Student: How does a binder hold a site that mixes acidic side chains, exposed backbone and hydrophobic patches? Burying polar groups costs them their water, so they need new partners. The target is a DUF5606 domain-containing protein from Sediminibacterium, and the design is a 92-residue minibinder.

Target sequence: MEYNKLISVTGMSGLFEMVSSKNDGAIVKSLEDNSTKFVSSRVHNFSHLESIEVYTIRENVNLADVFKAMEASTEALPAEKDPAATKAYFQKVFPDMDFDRVYASDMKKMVKWFRILKANNVKIELTEAPEEAE

Starting design: GPEDRVEVEQLSERRFRVRALGRVMGYRILSREQYIERFGEYPPALVAFLLFRRIRRRIEKRVKDPARLYRISDQLREALARIFPPIPHPGQ

Modelled complex:
Amino acid sequence: MEYNKLISVTGMSGLFEMVSSKNDGAIVKSLEDNSTKFVSSRVHNFSHLESIEVYTIRENVNLADVFKAMEASTEALPAEKDPAATKAYFQKVFPDMDFDRVYASDMKKMVKWFRILKANNVKIELTEAPEEAE
Amino acid sequence: GPEDRVEVEQLSERRFRVRALGRVMGYRILSREQYIERFGEYPPALVAFLLFRRIRRRIEKRVKDPARLYRISDQLREALARIFPPIPHPGQ
């Protein structure tokens, strides 16, 4: 399953694979239980995982950069429900993160998402820029 | 300063004009059908992100000062947000 087809959905935990788009929503598959469902765009916002950015003390970075730092680290992944543990983890793994703007709930999400990505053997890679320029 | 200002104008469904660093640059994105084929949908925030990456890559070849590059990149994000949904963060 490809990183560029993964989405997060407001109000729903975990990650989903986009199966097909409709005018009023999308058919998605949960990476946690493989269930397929229709999700209304009237009620939910979809965010492609590939497009998500993380605040840093410098220029914001793509979430994939944070995940790659997590992949490269030998630090044990914390219990995601423990805000002190998740913050301490990111302070070691990605110290440029802006902890004044990245909330405990955001860090909890990133830990859970990373666990899901690894459980599904998803290769973390960004789509190359579209072919056409100028 | 005004020299760090970035303007982005959508010329058509697929064509964009970017004014930055005293230069004018043109960009053409994929069609809706091509986005649907690759990503399963036409995702405006992802389109904005991919376009941001292309433009940012050109700008960083000309701007070596990290603080200036950061300001120009923020201007670019603002300019794209007038056309597309904002690039999301984990809480959104």

Tutor: We can take it round by round. Every structure and every effect on binding here is a computational prediction, not a measurement.

Student: Binder Arg77 forms salt bridges with target Glu53 and Glu59. If we change Arg77 to Glu, do we lose affinity?

Tutor: Yes, predicted affinity falls sharply, and no reliable complex emerges. A negative charge between two carboxylates probably turns attraction into repulsion.

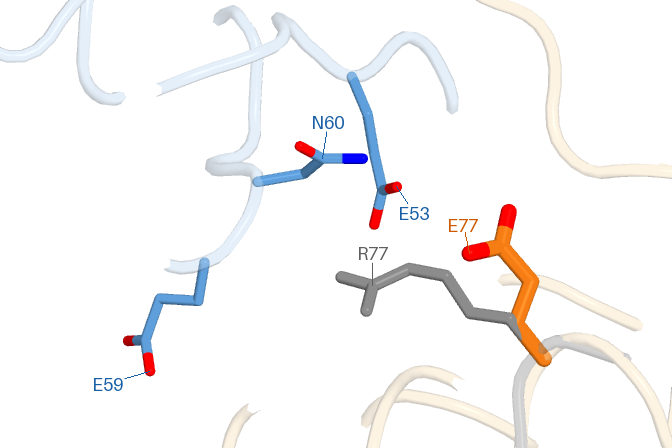
Arg77 to Glu near target Glu53, Glu59 and Asn60, with the old side chain gray, the new one orange and target residues blue. In every panel, a dashed line is a polar contact in that particular model; the text goes by what most predictions agree on, which may be fewer bonds.

Student: Binder Phe52 only grazes those same glutamates. What is the expected effect of Phe52 to Ala?

Tutor: It is expected to diminish binding greatly, leaving the placement uncertain. Such slight contacts don't explain that; perhaps the ring supports the binder's own fold.

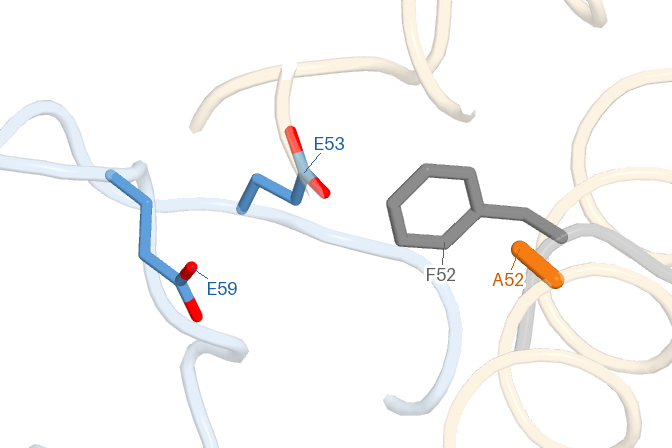
Phe52 to Ala near target Glu53 and Glu59.

Student: Binder Gly26 makes a backbone hydrogen bond with target Glu134. With Gly26 to Ile, which way would binding move?

Tutor: Probably nowhere. Isoleucine merely brushes the target's last three residues, suggesting that the bond matters little.

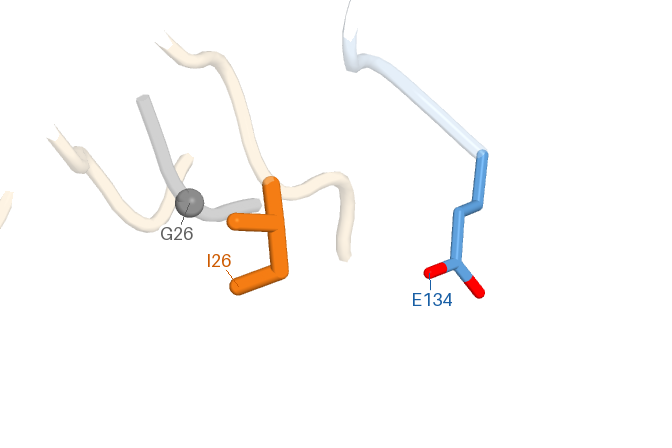
Gly26 to Ile near target Glu134.

Student: Binder Arg56 forms a salt bridge with target Glu59. Is Arg56 to Tyr harmful or helpful?

Tutor: Harmful, by prediction. Tyrosine hardly reaches Glu59, and the lost charge pairing is the likely cost.

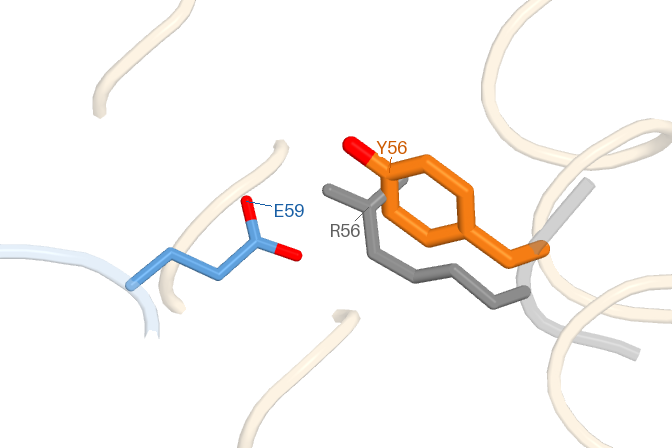
Arg56 to Tyr near target Glu59.

Student: Binder Phe39, in the first helix, rests against target Asn4, His48 and Thr127. Does Phe39 to Tyr cost affinity?

Tutor: No, predicted affinity rises, and this becomes the best design so far. The ring stays on His48, and binder Arg38 gains a backbone hydrogen bond to target Lys5. A hydroxyl may suit this polar neighborhood, though the contacts give no clear explanation.

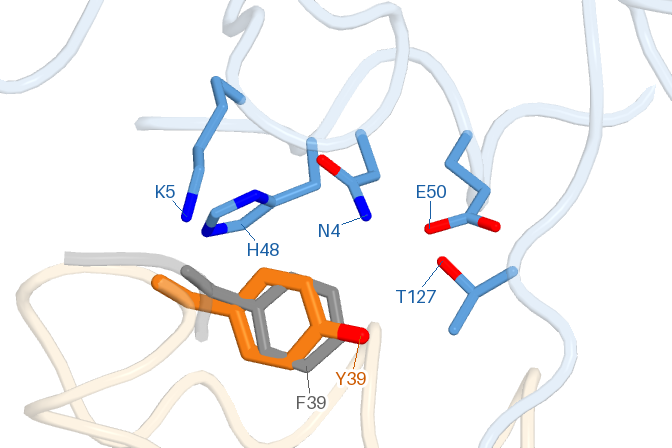
Phe39 to Tyr near target Asn4, His48 and Thr127.

Student: On that design, what should we expect from Arg56 to Tyr, again replacing a salt bridge partner of target Glu59?

Tutor: Weaker predicted binding again. Tyrosine barely meets Glu59, and binder Ser73 and Arg77 also lose their bonds to it, so Arg56 may steady a whole network.

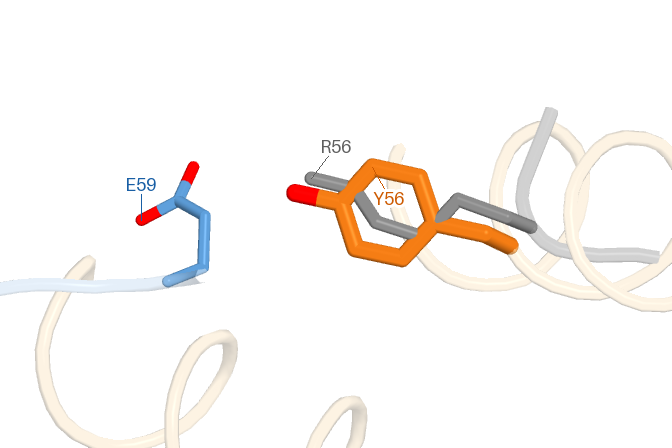
Arg56 to Tyr beside target Glu59.

Student: Binder Pro43, in a loop, touches target His48. If the best design so far acquires Pro43 to Leu, where does binding go?

Tutor: Upward, most likely, and we keep it. Leucine covers target Phe46, Ser47 and His48, while binder Tyr39 gains a backbone hydrogen bond to His48. The longer hydrophobic side chain probably fills this patch better.

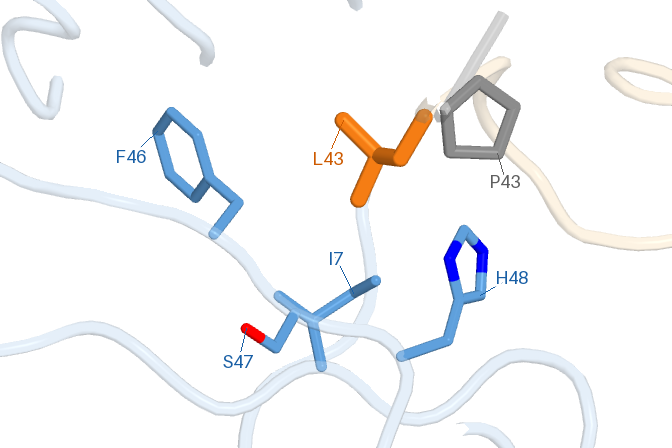
Pro43 to Leu near target Phe46, Ser47 and His48.

Student: Binder Pro88 nestles against target Ser47, Ser51 and Ile52, with a backbone hydrogen bond to Glu53. Does Pro88 to Ala help or harm?

Tutor: It apparently harms predicted binding. The hydrogen bond survives but the packing disappears, suggesting that the ring itself matters.

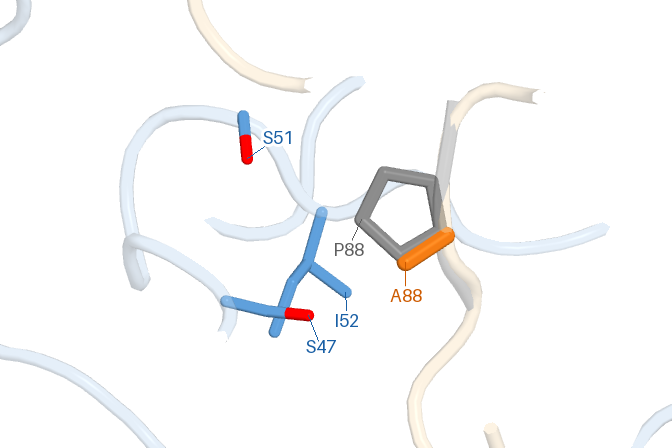
Pro88 to Ala near target Ser47, Ser51 and Ile52.

Student: Back at binder Gly26, bonded to the backbone of target Glu134, do we lose affinity with Gly26 to Val?

Tutor: No, predicted affinity holds about level. Valine keeps the bond and leans on Glu134, but the target's tail seems to offer little reward. Glycine stays.

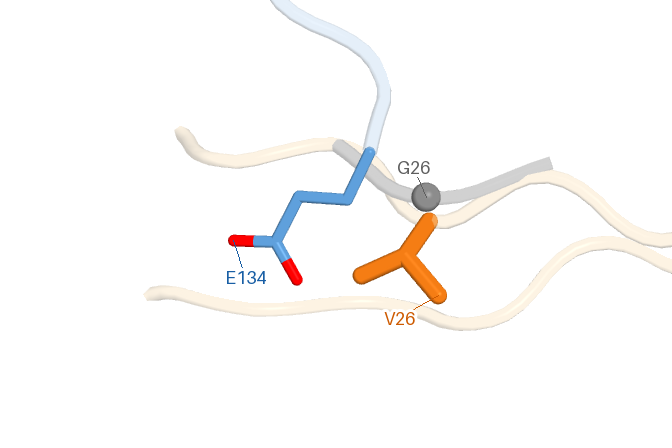
Gly26 to Val near target Glu134.

Student: Binder Tyr39 now contacts target Asn4, His48 and Thr127, Arg54 skims the target's tail, and Pro88 sits on Ser47, Ser51 and Ile52. What is expected from Tyr39 to Asn, Arg54 to Tyr and Pro88 to Trp together?

Tutor: Much weaker predicted binding, with no dependable arrangement. Removing one ring or crowding the proline's niche could be responsible, but we cannot separate the three.

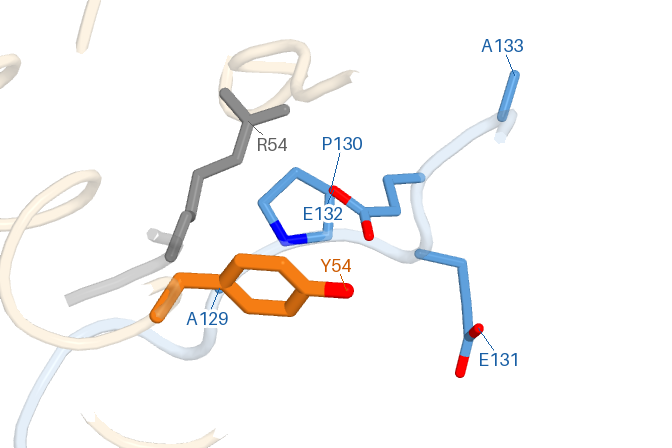
Arg54 to Tyr near target Pro130, Glu131 and Glu132.

Student: Binder Arg38 hydrogen-bonds to target Asn4 and Glu128. Binder Arg53 pairs with target Glu50 and contacts Leu126 and Thr127, while Pro88 occupies its niche. Where would Arg38 to Thr, Arg53 to Ser and Pro88 to Asn take binding?

Tutor: Far downward, most likely, and the complex becomes uncertain. Two positive charges and the proline go at once, so this round cannot assign blame.

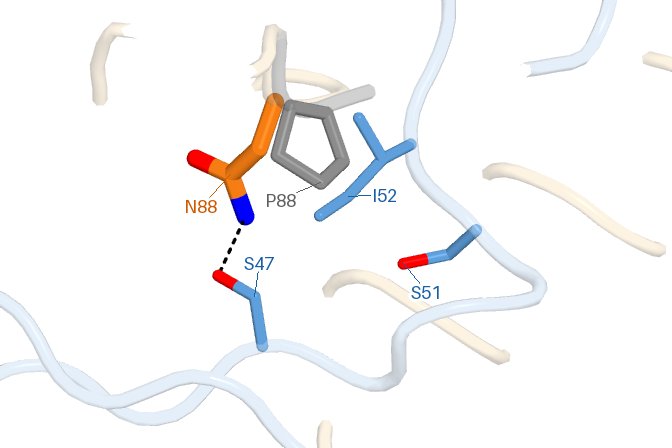
Pro88 to Asn near target Ser47, Ser51 and Ile52.

Student: Binder Ile87 lies against target Glu53. Is Ile87 to Val helpful or harmful?

Tutor: Very harmful in the prediction, which finds no convincing placement. Valine may be too short here, though one contact hardly explains so large a loss.

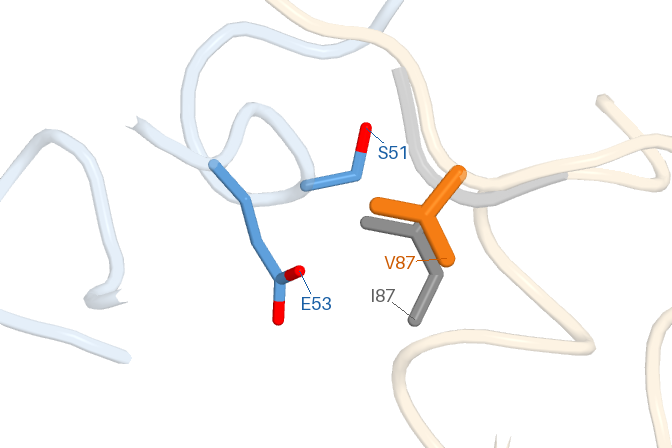
Ile87 to Val near target Ser51 and Glu53.

Student: Binder Arg58 just brushes target Ala133 and Glu134. Does Arg58 to Glu lower affinity?

Tutor: No, predicted affinity is about unchanged. Glutamate makes no lasting contact, so this position is probably too peripheral for its charge to matter. Arginine stays.

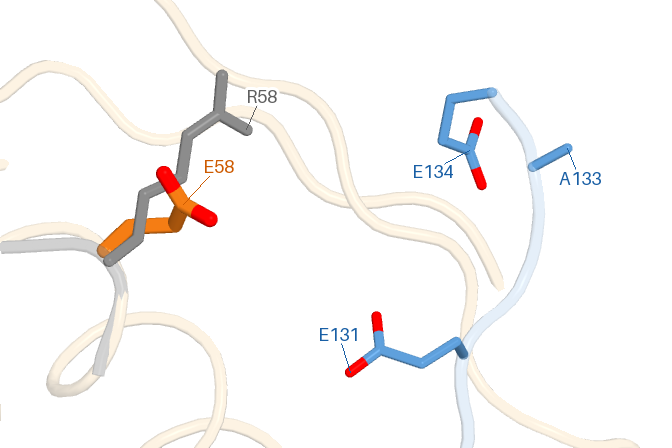
Arg58 to Glu near target Glu131, Ala133 and Glu134.

Student: What do we expect from Pro88 to Asn alone, replacing the binder's ring against target Ser47, Ser51 and Ile52?

Tutor: A large drop in predicted binding. Asparagine keeps the backbone bond to target Glu53 and adds a hydrogen bond to Ser47, but loses the packing. As with alanine, proline's shape and rigidity are probably missed.

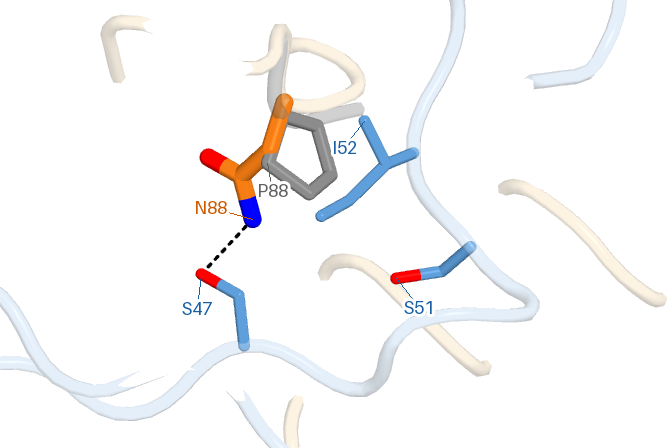
Pro88 to Asn beside target Ser47, Ser51 and Ile52.

Student: Binder Phe49, in the second helix, presses on target Glu50, Ser51, Asn62 and Leu126. Which way would Phe49 to Gln move binding?

Tutor: Upward, the prediction says, so it is carried forward. Glutamine hydrogen-bonds to target Glu53 and the backbone of Ser51. An amide probably satisfies polar groups that the ring could only cover.

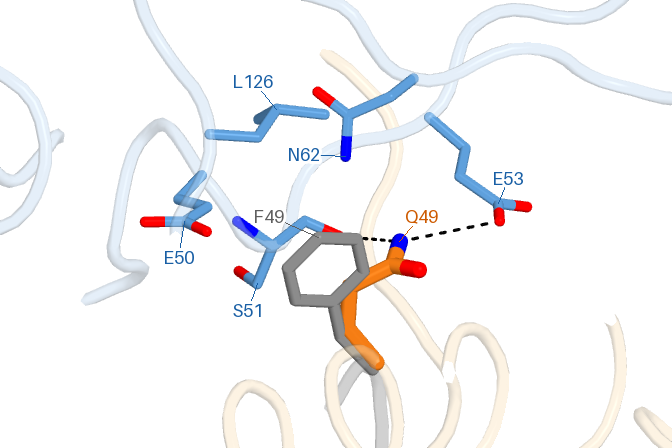
Phe49 to Gln near target Glu50, Ser51 and Glu53.

Student: Binder Glu41 touches target Met18. Is Glu41 to Ile harmful or helpful?

Tutor: Neither, apparently. Isoleucine adds contact with target Phe46 and a backbone hydrogen bond to His48, yet predicted binding stays level, so it is not kept.

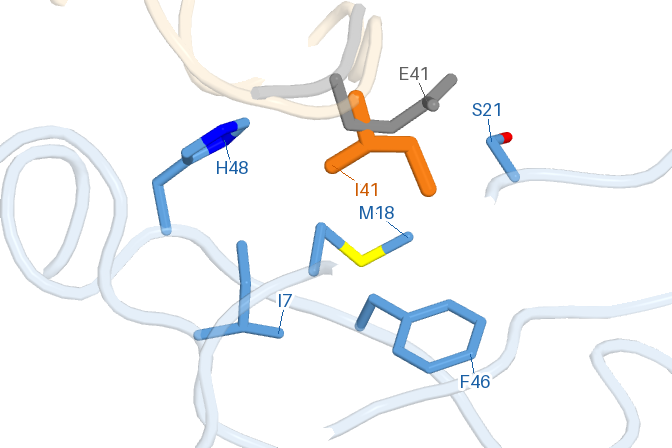
Glu41 to Ile near target Met18, Phe46 and His48.

Student: Binder Ile29 has no steady contact, Glu41 touches target Met18, and Ile87 touches target Glu53. Do we lose affinity with Ile29 to Val, Glu41 to Ile and Ile87 to Met together?

Tutor: No, we gain predicted affinity and keep all three. Val29 stays off the target, Ile41 covers Met18 and Phe46, and Met87 rests on Glu53. Binder Arg54 also gains a salt bridge to target Glu132. Ile41 was neutral alone, so the other substitutions or the combination may be responsible.

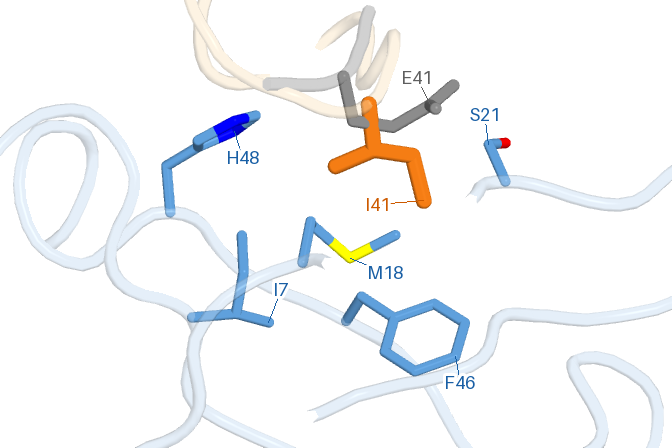
Glu41 to Ile beside target Met18, Phe46 and His48.

Student: Binder Arg77 now bridges target Glu53 and Glu59 and hydrogen-bonds to the backbone of Asn60. What is the expected effect of Arg77 to Met?

Tutor: It is expected to diminish binding greatly. Methionine scarcely touches Glu53, and binder Gln49 loses its bond to that residue. Since neutral and negative replacements both fare badly, the positive charge is probably important.

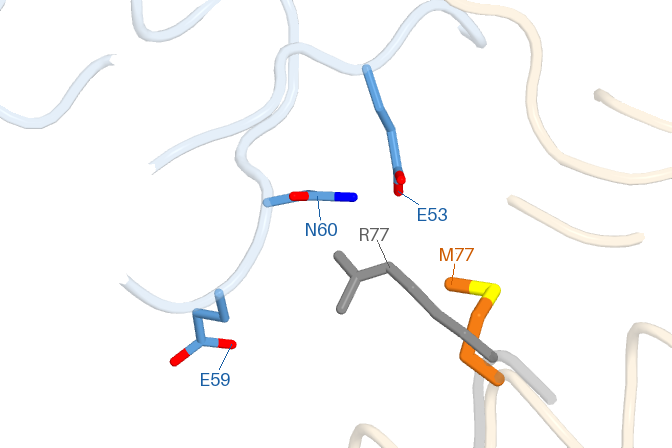
Arg77 to Met near target Glu53, Glu59 and Asn60.

Student: Which design is best overall?

Tutor: The one carrying Ile29 to Val, Phe39 to Tyr, Glu41 to Ile, Pro43 to Leu, Phe49 to Gln and Ile87 to Met. Its interface is modelled with confidence, and its predicted binding is far better than the starting design's.

Final design: GPEDRVEVEQLSERRFRVRALGRVMGYRVLSREQYIERYGIYLPALVAQLLFRRIRRRIEKRVKDPARLYRISDQLREALARIFPPMPHPGQ

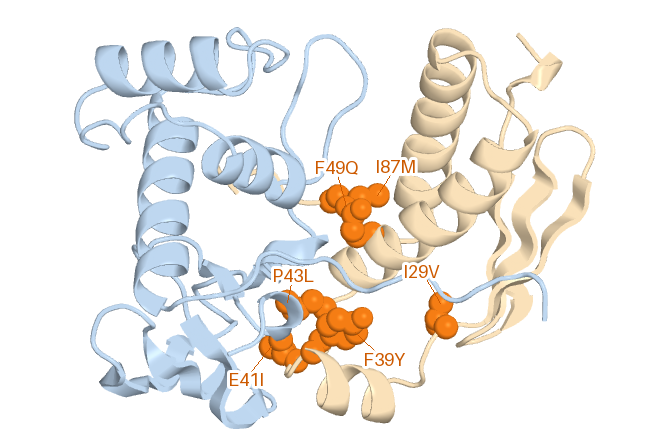
The final complex, with the target pale blue, the binder pale orange and side chains that differ from the start as orange spheres.

Student: What does this target want from a binder?

Tutor: The predictions favor arginines at binder positions 56 and 77 facing target Glu59 and Glu53, with glutamine at 49 bonding to target Ser51 and Glu53. Around target His48, they favor tyrosine at 39 and leucine at 43. The binder's terminal loop does best with proline at 88 and isoleucine or methionine at 87. Beside them, binder Pro90 packs on target Met110 and Trp113, though it is untested.

They argue against removing either arginine's charge, replacing Pro88, or shrinking binder Phe52 or Ile87. Substitutions at binder positions 26 and 58, near the target's tail, change little.